# A nanobody against bacterial acyl carrier protein

The target is bacterial acyl carrier protein: MQRNEIIDGVKQCLLECVRTEADKITLKSKIIDDLGADSLDLLDIIFTLERKFKIKIKQGEIIKMAQEGIPAEDFQQNDRLMPKGVERLKEVLSEVDVDEIKEGMSTAKIPYLFNVETFVKIVERNLAKKS

The starting nanobody, numbered sequentially along its chain: QVQLQESGGGLVQAGGSLRLSCAASAAIFRSYDTGWYRQAPGKERAAAAAANLSGNTVAADSVKGRFTISRDNAKNTVYLQMNSLKPEDTAVYYCAAGNIVLFAPSYWGQGTQVTVSS

Co-folded model of the target and the binder:
């Protein structure tokens, strides 16, 4: 499946799940702050992507990828990102500007980093696992 | 100290109903989104339903229309009303709080078994 087909499919899922307009949806658009999603719309988007693309998206995929190979306390302490957690999260969320991911940032704010490309990459990764 | 505690699980016949309760500490209940996850035998734990602090809810397609999550702010309690139960709903059900959307909540209950017989 071509990337532009995946982008179009993600855009359609966003229009189903979030009260937004098609012309506001770009790869850089923040799902929460730019498109007006709440924290649970992200979960609904995941469910809808699984149905649309016939994939299974692992629970905690982004966090599991960021924590792989390091102790949990090196990722976060008291719901705040530690320096190693910041480094790993920047690697996993390479579509997000590095200046947005900061030491001491609350893990509750991680969903606010997600943009449209974040979901395109999730679909791409999980489609690759099917083959 | 126990921060999330489930109750209400058990054995039920297909087509029946159960209501799960999750008692939460006041600090957790007022600070975090909450949800119900389930783990069927041989499968990964997966979100079934979640609610945010504003009262908005979401449910997985497999349970939409049958399961309803709700919050009781006076009792710091989250409920899962499960109707029209099917054998495939058999699982350990976990209450969870925190970053529900990341599928990695910070707080978990100990789990309650729900068994649906045919």
């Amino acid at each position: 499946m071509q990337r532009n087909e995946i982008i179009d499919g993600v855009k359609q899922c966003l229009l189903e799940c979030v009260r937004t307009e098609a012309d506001k949806i770009t790869l850089k658009s923040k799902i929460i702050d730019d498109l007006g999603a709440d924290s649970l719309d992200l979960l609904d988007i995941i469910f809808t992507l699984e149905r649309k693309f016939k994939i299974k998206i692992k629970q905690g995929e982004i966090i599991k990828m960021a924590q792989e190979g390091i102790p949990a306390e090196d990722f976060q302490q008291n719901d705040r990102l530690m320096p190693k957690g910041v480094e790993r999260l920047k690697e996993v969320l390479s579509e997000v500007d590095v200046d947005e991911i900061k030491e001491g940032m609350s893990t509750a704010k991680i969903p606010y980093l997600f943009n449209v490309e974040t979901f395109v990459k999730i679909v791409e990764r999980n489609l690759a696992k099917k083959s | 100290q126990v921060q999330l505690q489930e109750s209400g699980g058990g054995l039920v016949q297909a087509g029946g109903s159960l209501r799960l309760s999750c008692a939460a500490s006041a600090a957790i209940f007022r600070s975090y989104d909450t949800g119900w996850y389930r783990q069927a035998p041989g499968k990964e734990r997966a979100a079934a339903a979640a609610a945010n602090l504003s009262g908005n809810t979401v449910a997985a397609d497999s349970v939409k229309g049958r399961f309803t999550i709700s919050r009781d702010n006076a009792k710091n309690t989250v409920y899962l009303q499960m109707n029209s139960l099917k054998p495939e709903d058999t699982a350990v059900y976990y209450c969870a709080a925190g970053n529900i959307v990341l599928f990695a909540p910070s707080y978990w209950g100990q789990g309650t078994q729900v068994t649906v017989s045919s």

The structures and binding effects described here, however plausible, are computed predictions and have not been measured.

## CDR3 and the target's nonpolar surface

Step 1 makes three changes in the binder's CDR3: Asn99His, Leu102Ile and Phe103Leu. Asn99 hydrogen-bonds to the backbone of target Thr107, Leu102 rests on target Phe114 and makes a backbone hydrogen bond with Gly60, and Phe103 grazes target Gln59 and Gly60. Judged against the parent sequence, here the starting design, the trio confers no real change in predicted binding and is not kept. His99 meets target Ala108, Ile102 moves to Leu43 and Ile46 with its backbone bond intact, and Leu103 takes over Phe114. The loop seems to trade comparable contacts.

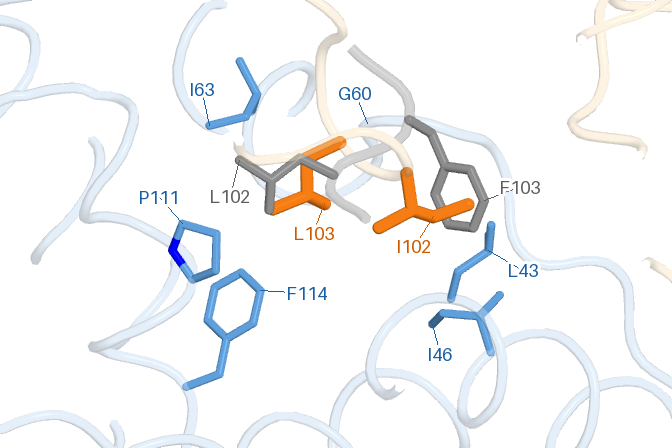
Leu102Ile and Phe103Leu near target Leu43, Ile46 and Phe114, with old side chains gray, new ones orange and target residues blue. Dashes in these pictures mark polar contacts in a single prediction; a bond that most other predictions lack is treated as absent in the text.

Step 2 combines Asn56Tyr in CDR2, where the asparagine skims target Asp38 and Leu40, with Asn99Thr and Leu102Ile at the Thr107 and Phe114 contacts. In terms of predicted binding, these changes make the binder inferior to the parent sequence. No reliable pose emerges. Ile102 was tolerated before, so suspicion falls mainly on Tyr56 or Thr99.

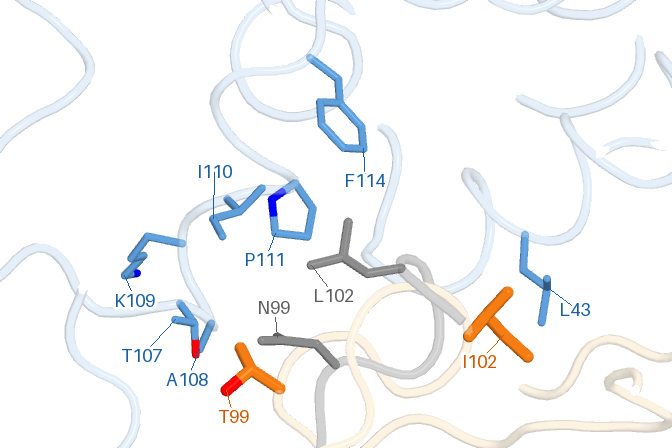
Leu102Ile and Asn99Thr, overlaid on the earlier pose beside target Leu43, Thr107 and Phe114.

Step 3 tries Asp33Ser, Asn99Lys and Phe103Tyr. Asp33, in CDR1, hydrogen-bonds to target Ser39, while the other two lie by target Thr107 and Gly60. When it comes to this set, predicted binding gets worse, and the binder cannot be placed with confidence. Serine may be too short to reach Ser39, though its effect is not isolated.

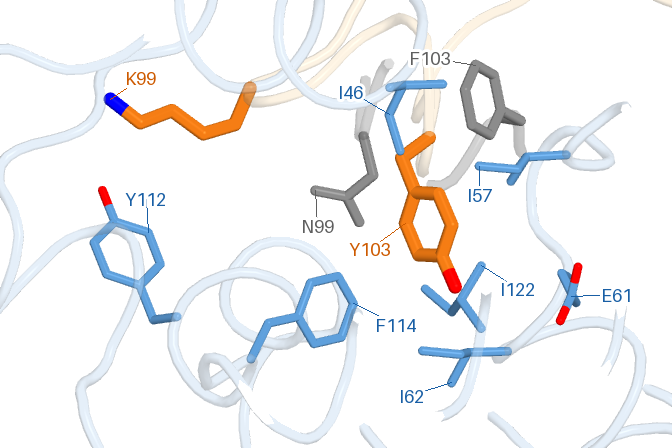
Phe103Tyr and Asn99Lys, with target Ile46, Tyr112 and Phe114.

Step 4 introduces Ala51Asp, Val101Ser and Ala104Pro. The two alanines only brush target Leu40 and Ile63, respectively, whereas Val101 sits against target Leu42 and Leu43. With these in place, modelled binding is weaker than for the parent sequence, and the pose is uncertain. A carboxylate near the target's acidic Asp38 and Asp41 is one possible cause.

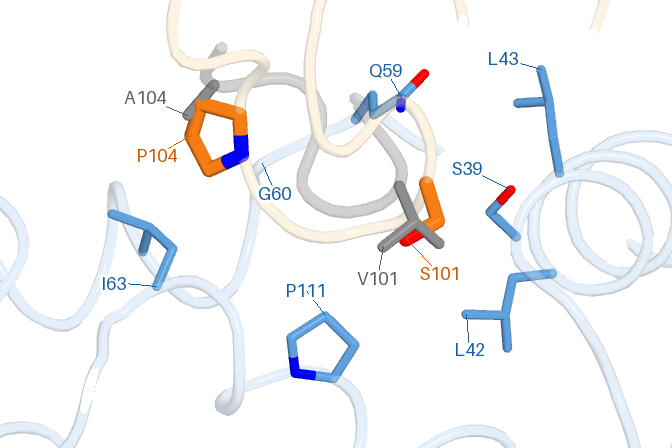
Val101Ser and Ala104Pro, with target Leu42, Leu43 and Ile63.

## Around the target's Leu40 to Leu43 stretch

Step 5 brings Asn52Gln, Ile100Ala and Leu102Phe. Asn52 lies against target Leu40, Ile100 just reaches Leu43, and Leu102 contacts Phe114. Judged against the parent sequence, the combination confers diminished predicted binding, with no convincing pose. Lengthening one side chain, trimming another and enlarging a third could each disturb the fit.

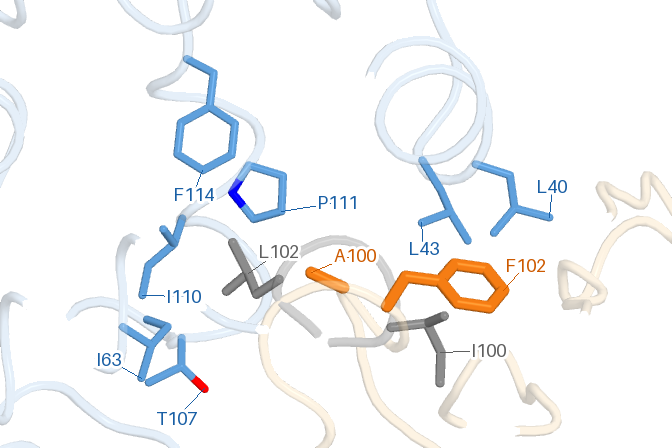
Leu102Phe and Ile100Ala, overlaid on the earlier pose beside target Leu40, Leu43 and Phe114.

Step 6 pairs Val101Ile, at the contact with target Leu42 and Leu43, with Phe103Tyr, on the fringe of target Gln59 and Gly60. In terms of expected binding, the pair leaves the binder on par with the parent sequence, which stays. Ile101 holds Leu42 and takes over the Gly60 backbone bond from binder Leu102, apparently an even exchange. Tyr103 remains peripheral, making it an unlikely sole culprit in step 3.

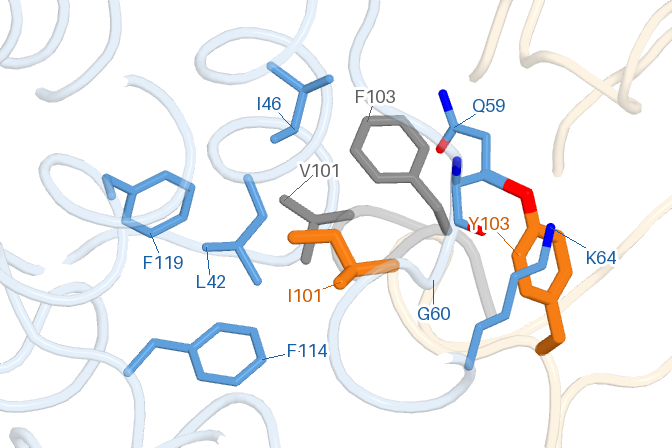
Phe103Tyr and Val101Ile near target Leu42, Gln59 and Gly60.

Step 7 makes Asn52Val and Asn99Thr, replacing the asparagines that touch target Leu40 and Thr107. For this pair, computed binding gets worse and no dependable pose is found. Both new residues branch close to the backbone, which may strain the loops. Thr99 has now appeared in two losing variants, though never alone.

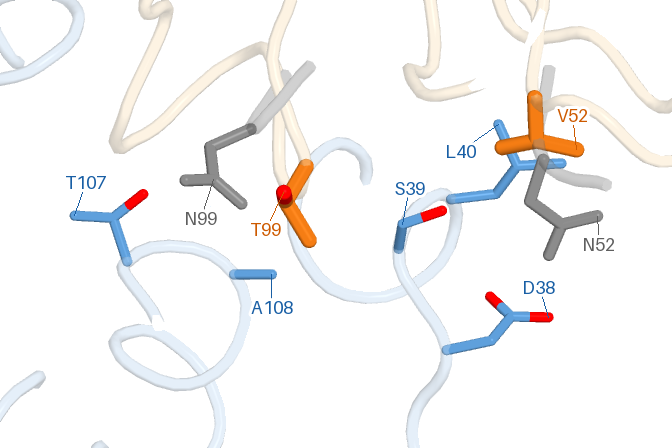
Asn99Thr and Asn52Val, with target Leu40, Thr107 and Ala108.

Step 8 tests Leu102Pro and Ser106Asp. Leu102 supplies the contacts with target Gly60 and Phe114, and Ser106 hardly reaches target Asp79. With both in place, predicted binding is about the same as for the parent sequence, and neither is retained. Pro102 only skims target Ile46, Gln59 and Gly60, Asp106 has no lasting partner, and binder Asp61 settles against target Arg51. Leu102's contacts therefore look dispensable in this setting.

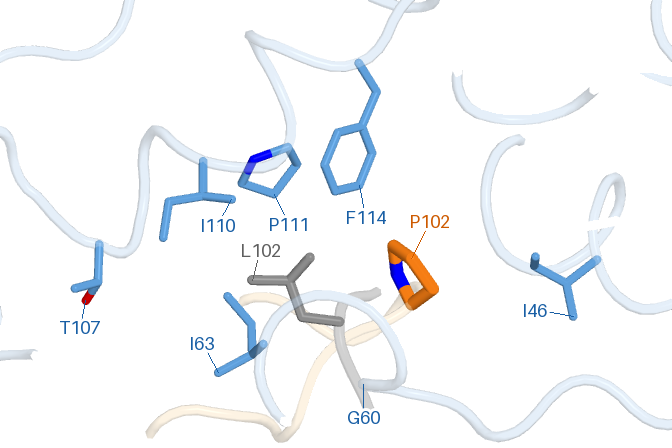
Leu102Pro near target Ile46, Gly60 and Phe114.

Step 9 combines Asn56Arg, Ile100Phe and Val101Asn. Asn56 lightly touches target Asp38 and Leu40, Ile100 grazes Leu43, and Val101 leans on Leu42 and Leu43. Judged against the parent sequence, these changes confer improved predicted binding, and all three are carried forward. Arg56 forms salt bridges with target Asp38 and Asp41 while lying along Leu40. Phe100 packs against target Leu43, and Asn101 against Ser39, Leu42 and Pro111. Arginine's long stem and charged tip suit a leucine flanked by aspartates, but the credit cannot be divided among the three.

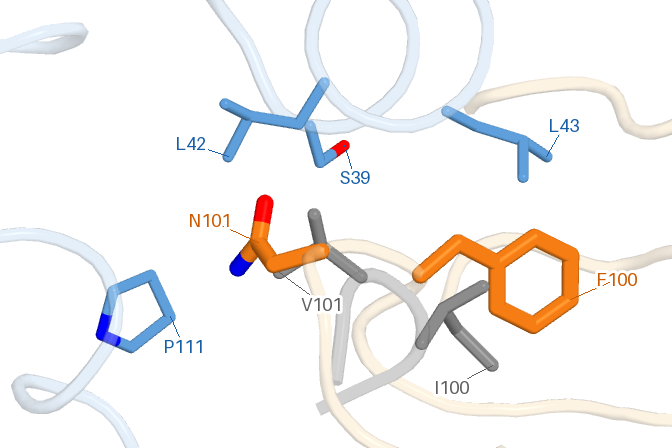
Val101Asn and Ile100Phe beside target Ser39, Leu42, Leu43 and Pro111.

## CDR2 and its neighbouring loops

Step 10 tries Ala50Glu and Phe100Thr. Ala50 sits just within reach of target Leu40 and Leu43, and Phe100 covers Leu43. In terms of modelled binding, the pair makes the binder inferior to the new parent sequence. Glu50 presses against both leucines, and Thr100 merely brushes target Pro111. Placing a charge on nonpolar surface while removing the aromatic ring probably outweighs a new salt bridge from binder Glu44 to target Lys64.

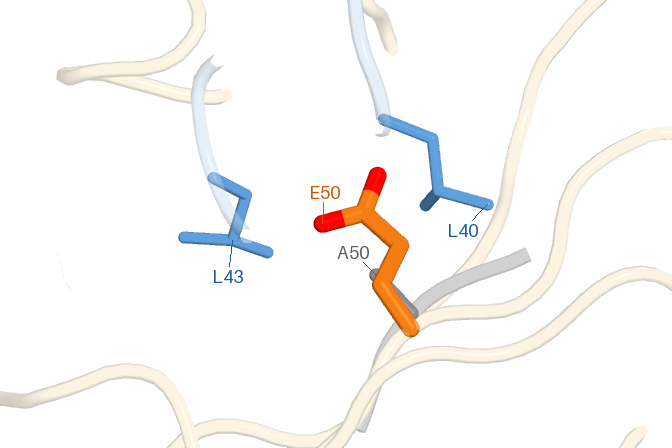
Ala50Glu beside target Leu40 and Leu43.

Step 11 introduces Asp33Pro, Asn52Arg and Ala59Pro. Asp33 bonds to target Ser39, Asn52 contacts Leu40, and Ala59 is at the edge of Phe47. Here predicted binding gets far worse, with no trustworthy pose. Proline cannot replace aspartate's side-chain hydrogen bond, two prolines may distort the backbone, and arginine may be too large at position 52.

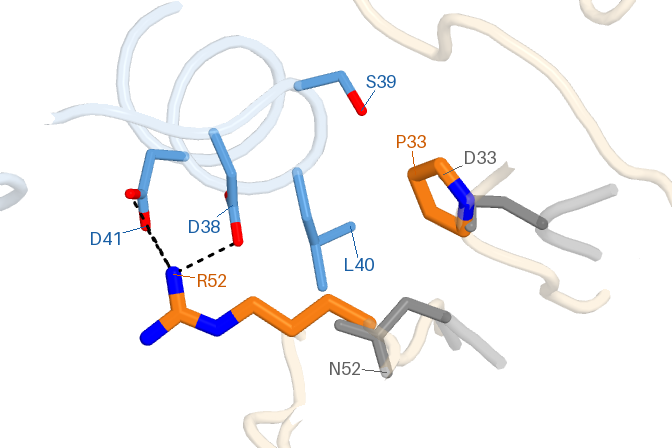
Asn52Arg and Asp33Pro, with target Asp38, Ser39, Leu40 and Asp41.

Step 12 makes Thr57Leu, Val58Ile and Leu102Val. Thr57 skims target Leu40, and Val58 nestles among Leu40, Leu43, Asp44 and Phe47. Leu102 now packs against target Ile46, Phe114 and Phe119 and bonds to the Gly60 backbone. With these changes in place, expected binding is weaker than for the parent sequence. Ile58 keeps valine's partners, Leu57 finds none, and Val102 holds Ile46 and Gly60 but loses the phenylalanines. Binder Asn101 also leaves target Ser39 and Leu42. This lost packing may explain the decline, despite new salt bridges from binder Glu44 and Arg56 to target Lys64 and Asp44, respectively.

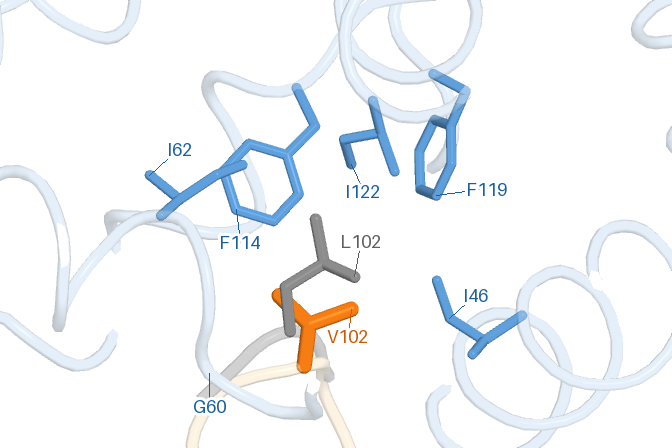
Leu102Val near target Ile46, Phe114 and Phe119.

Step 13 combines Ala50Val, Arg56Leu and Leu102Asn. Ala50 borders target Leu40 and Leu43, Arg56 pairs with Asp38 and Asp41, and Leu102 lies against Ile46, Phe114 and Phe119. Judged against the parent sequence, the set confers greatly diminished predicted binding, and the pose cannot be trusted. Leucine cannot make the salt bridges and asparagine is a poor match for nonpolar surface, so two anchors are probably lost together.

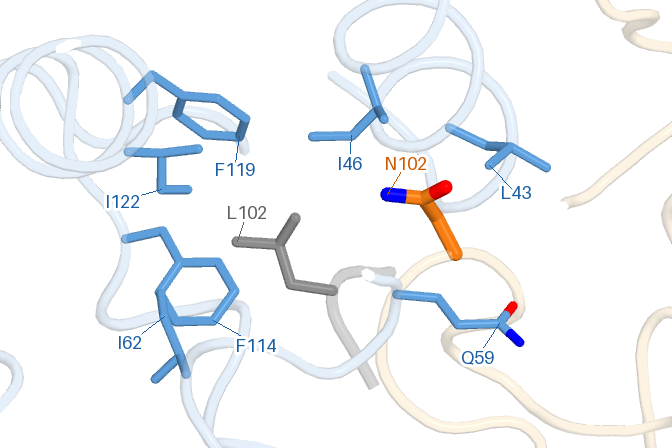
Leu102Asn, overlaid on the earlier pose beside target Ile46, Phe114 and Phe119.

## CDR3 between the target's Gln59 and Pro111

Step 14 pairs Asn99Arg with Phe103Leu. In this parent sequence, Asn99 has no stable partner, and Phe103 lies against target Ile63, Ile110 and Pro111. In terms of predicted binding, the pair makes the binder far superior, and it becomes the parent sequence. The pose shifts, bringing Leu103 against target Leu42, Leu43 and Gln59, and Phe100 against target Lys109. In the framework, Glu44 gains a salt bridge to target Lys64 and the Ala47 backbone bonds to target Gln59. Binder Tyr37 leaves Gln59, and Asn101 leaves target Ser39 and Leu42.

The smaller leucine may let the binder reseat, but it brought no gain in step 1, so context or Arg99 likely matters. Arg99 makes no persistent contact, leaving its role unexplained.

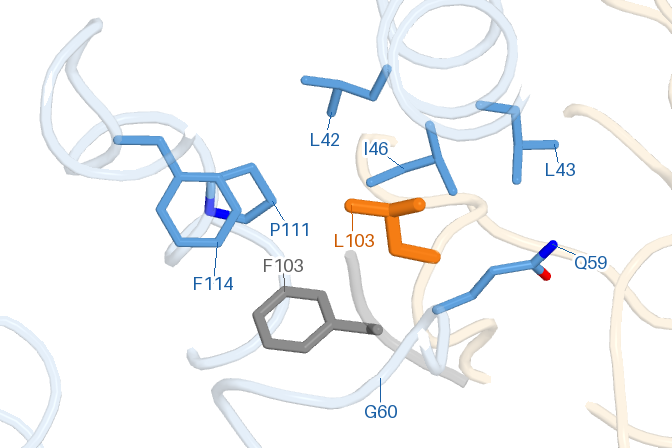
Phe103Leu among target Leu42, Leu43, Gln59 and Pro111.

Step 15 tests Asn52Asp, Leu102Met and Ala104Pro. Asn52 touches target Leu40, Leu102 now rests on Ser39, Leu40 and Leu43, and Ala104 has no regular partner. When it comes to these changes, predicted binding stays about where it was, and they are not adopted. The pose moves again: Met102 reaches target Ile46, Phe114 and Phe119, Pro104 meets Gly60, and Asp52 keeps Leu40 but sits near the like charge of Asp38. Binder Tyr37 gains a hydrogen bond to target Gln59, while binder Asp33, Glu44 and Ala47 lose their bonds to Ser39, Lys64 and Gln59. Gains and losses appear to cancel.

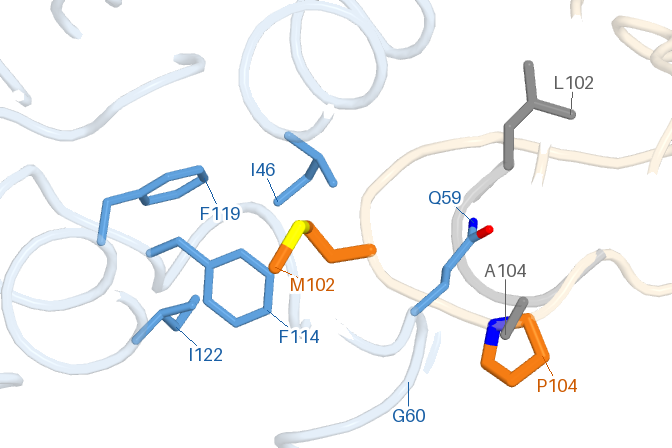
Leu102Met and Ala104Pro near target Ile46, Gly60, Phe114 and Phe119.

## What the target wants

The best design comes from step 14 and carries Asn56Arg, Asn99Arg, Ile100Phe, Val101Asn and Phe103Leu. It is predicted to bind far better than the start, with moderate confidence in its interface.

Its sequence is: QVQLQESGGGLVQAGGSLRLSCAASAAIFRSYDTGWYRQAPGKERAAAAAANLSGRTVAADSVKGRFTISRDNAKNTVYLQMNSLKPEDTAVYYCAAGRFNLLAPSYWGQGTQVTVSS

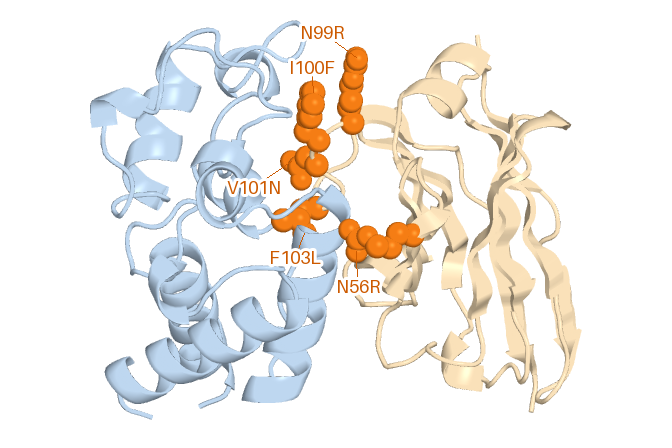
The final complex, with the target pale blue, the binder pale orange and side chains that differ from the start as orange spheres.

The predictions favor nonpolar cover for target Leu40, Leu42, Leu43 and Phe47, supplied by binder Ala47, Val58, Ala60, Leu102 and Leu103. They also favor an aromatic ring at binder position 100, finally against target Lys109 and Tyr112, with Asn101 on target Pro111 and Arg99 retained alongside Leu103. Around this core, charges are complementary: binder Arg56 meets target Asp38 and Asp41, binder Glu44 meets target Lys58 and Lys64, and binder Asp61 meets target Arg51. Binder Asp33 hydrogen-bonds to target Ser39, and a compact polar residue at 52 sits on target Leu40.

The predictions disfavor variants that replace Asp33 or Arg56, shrink residue 100, put acids at 50 or 51, or place glutamine, valine or arginine at 52. Position 102 accepts several nonpolar side chains, depending on context. Because every step combines changes, these preferences remain inferences.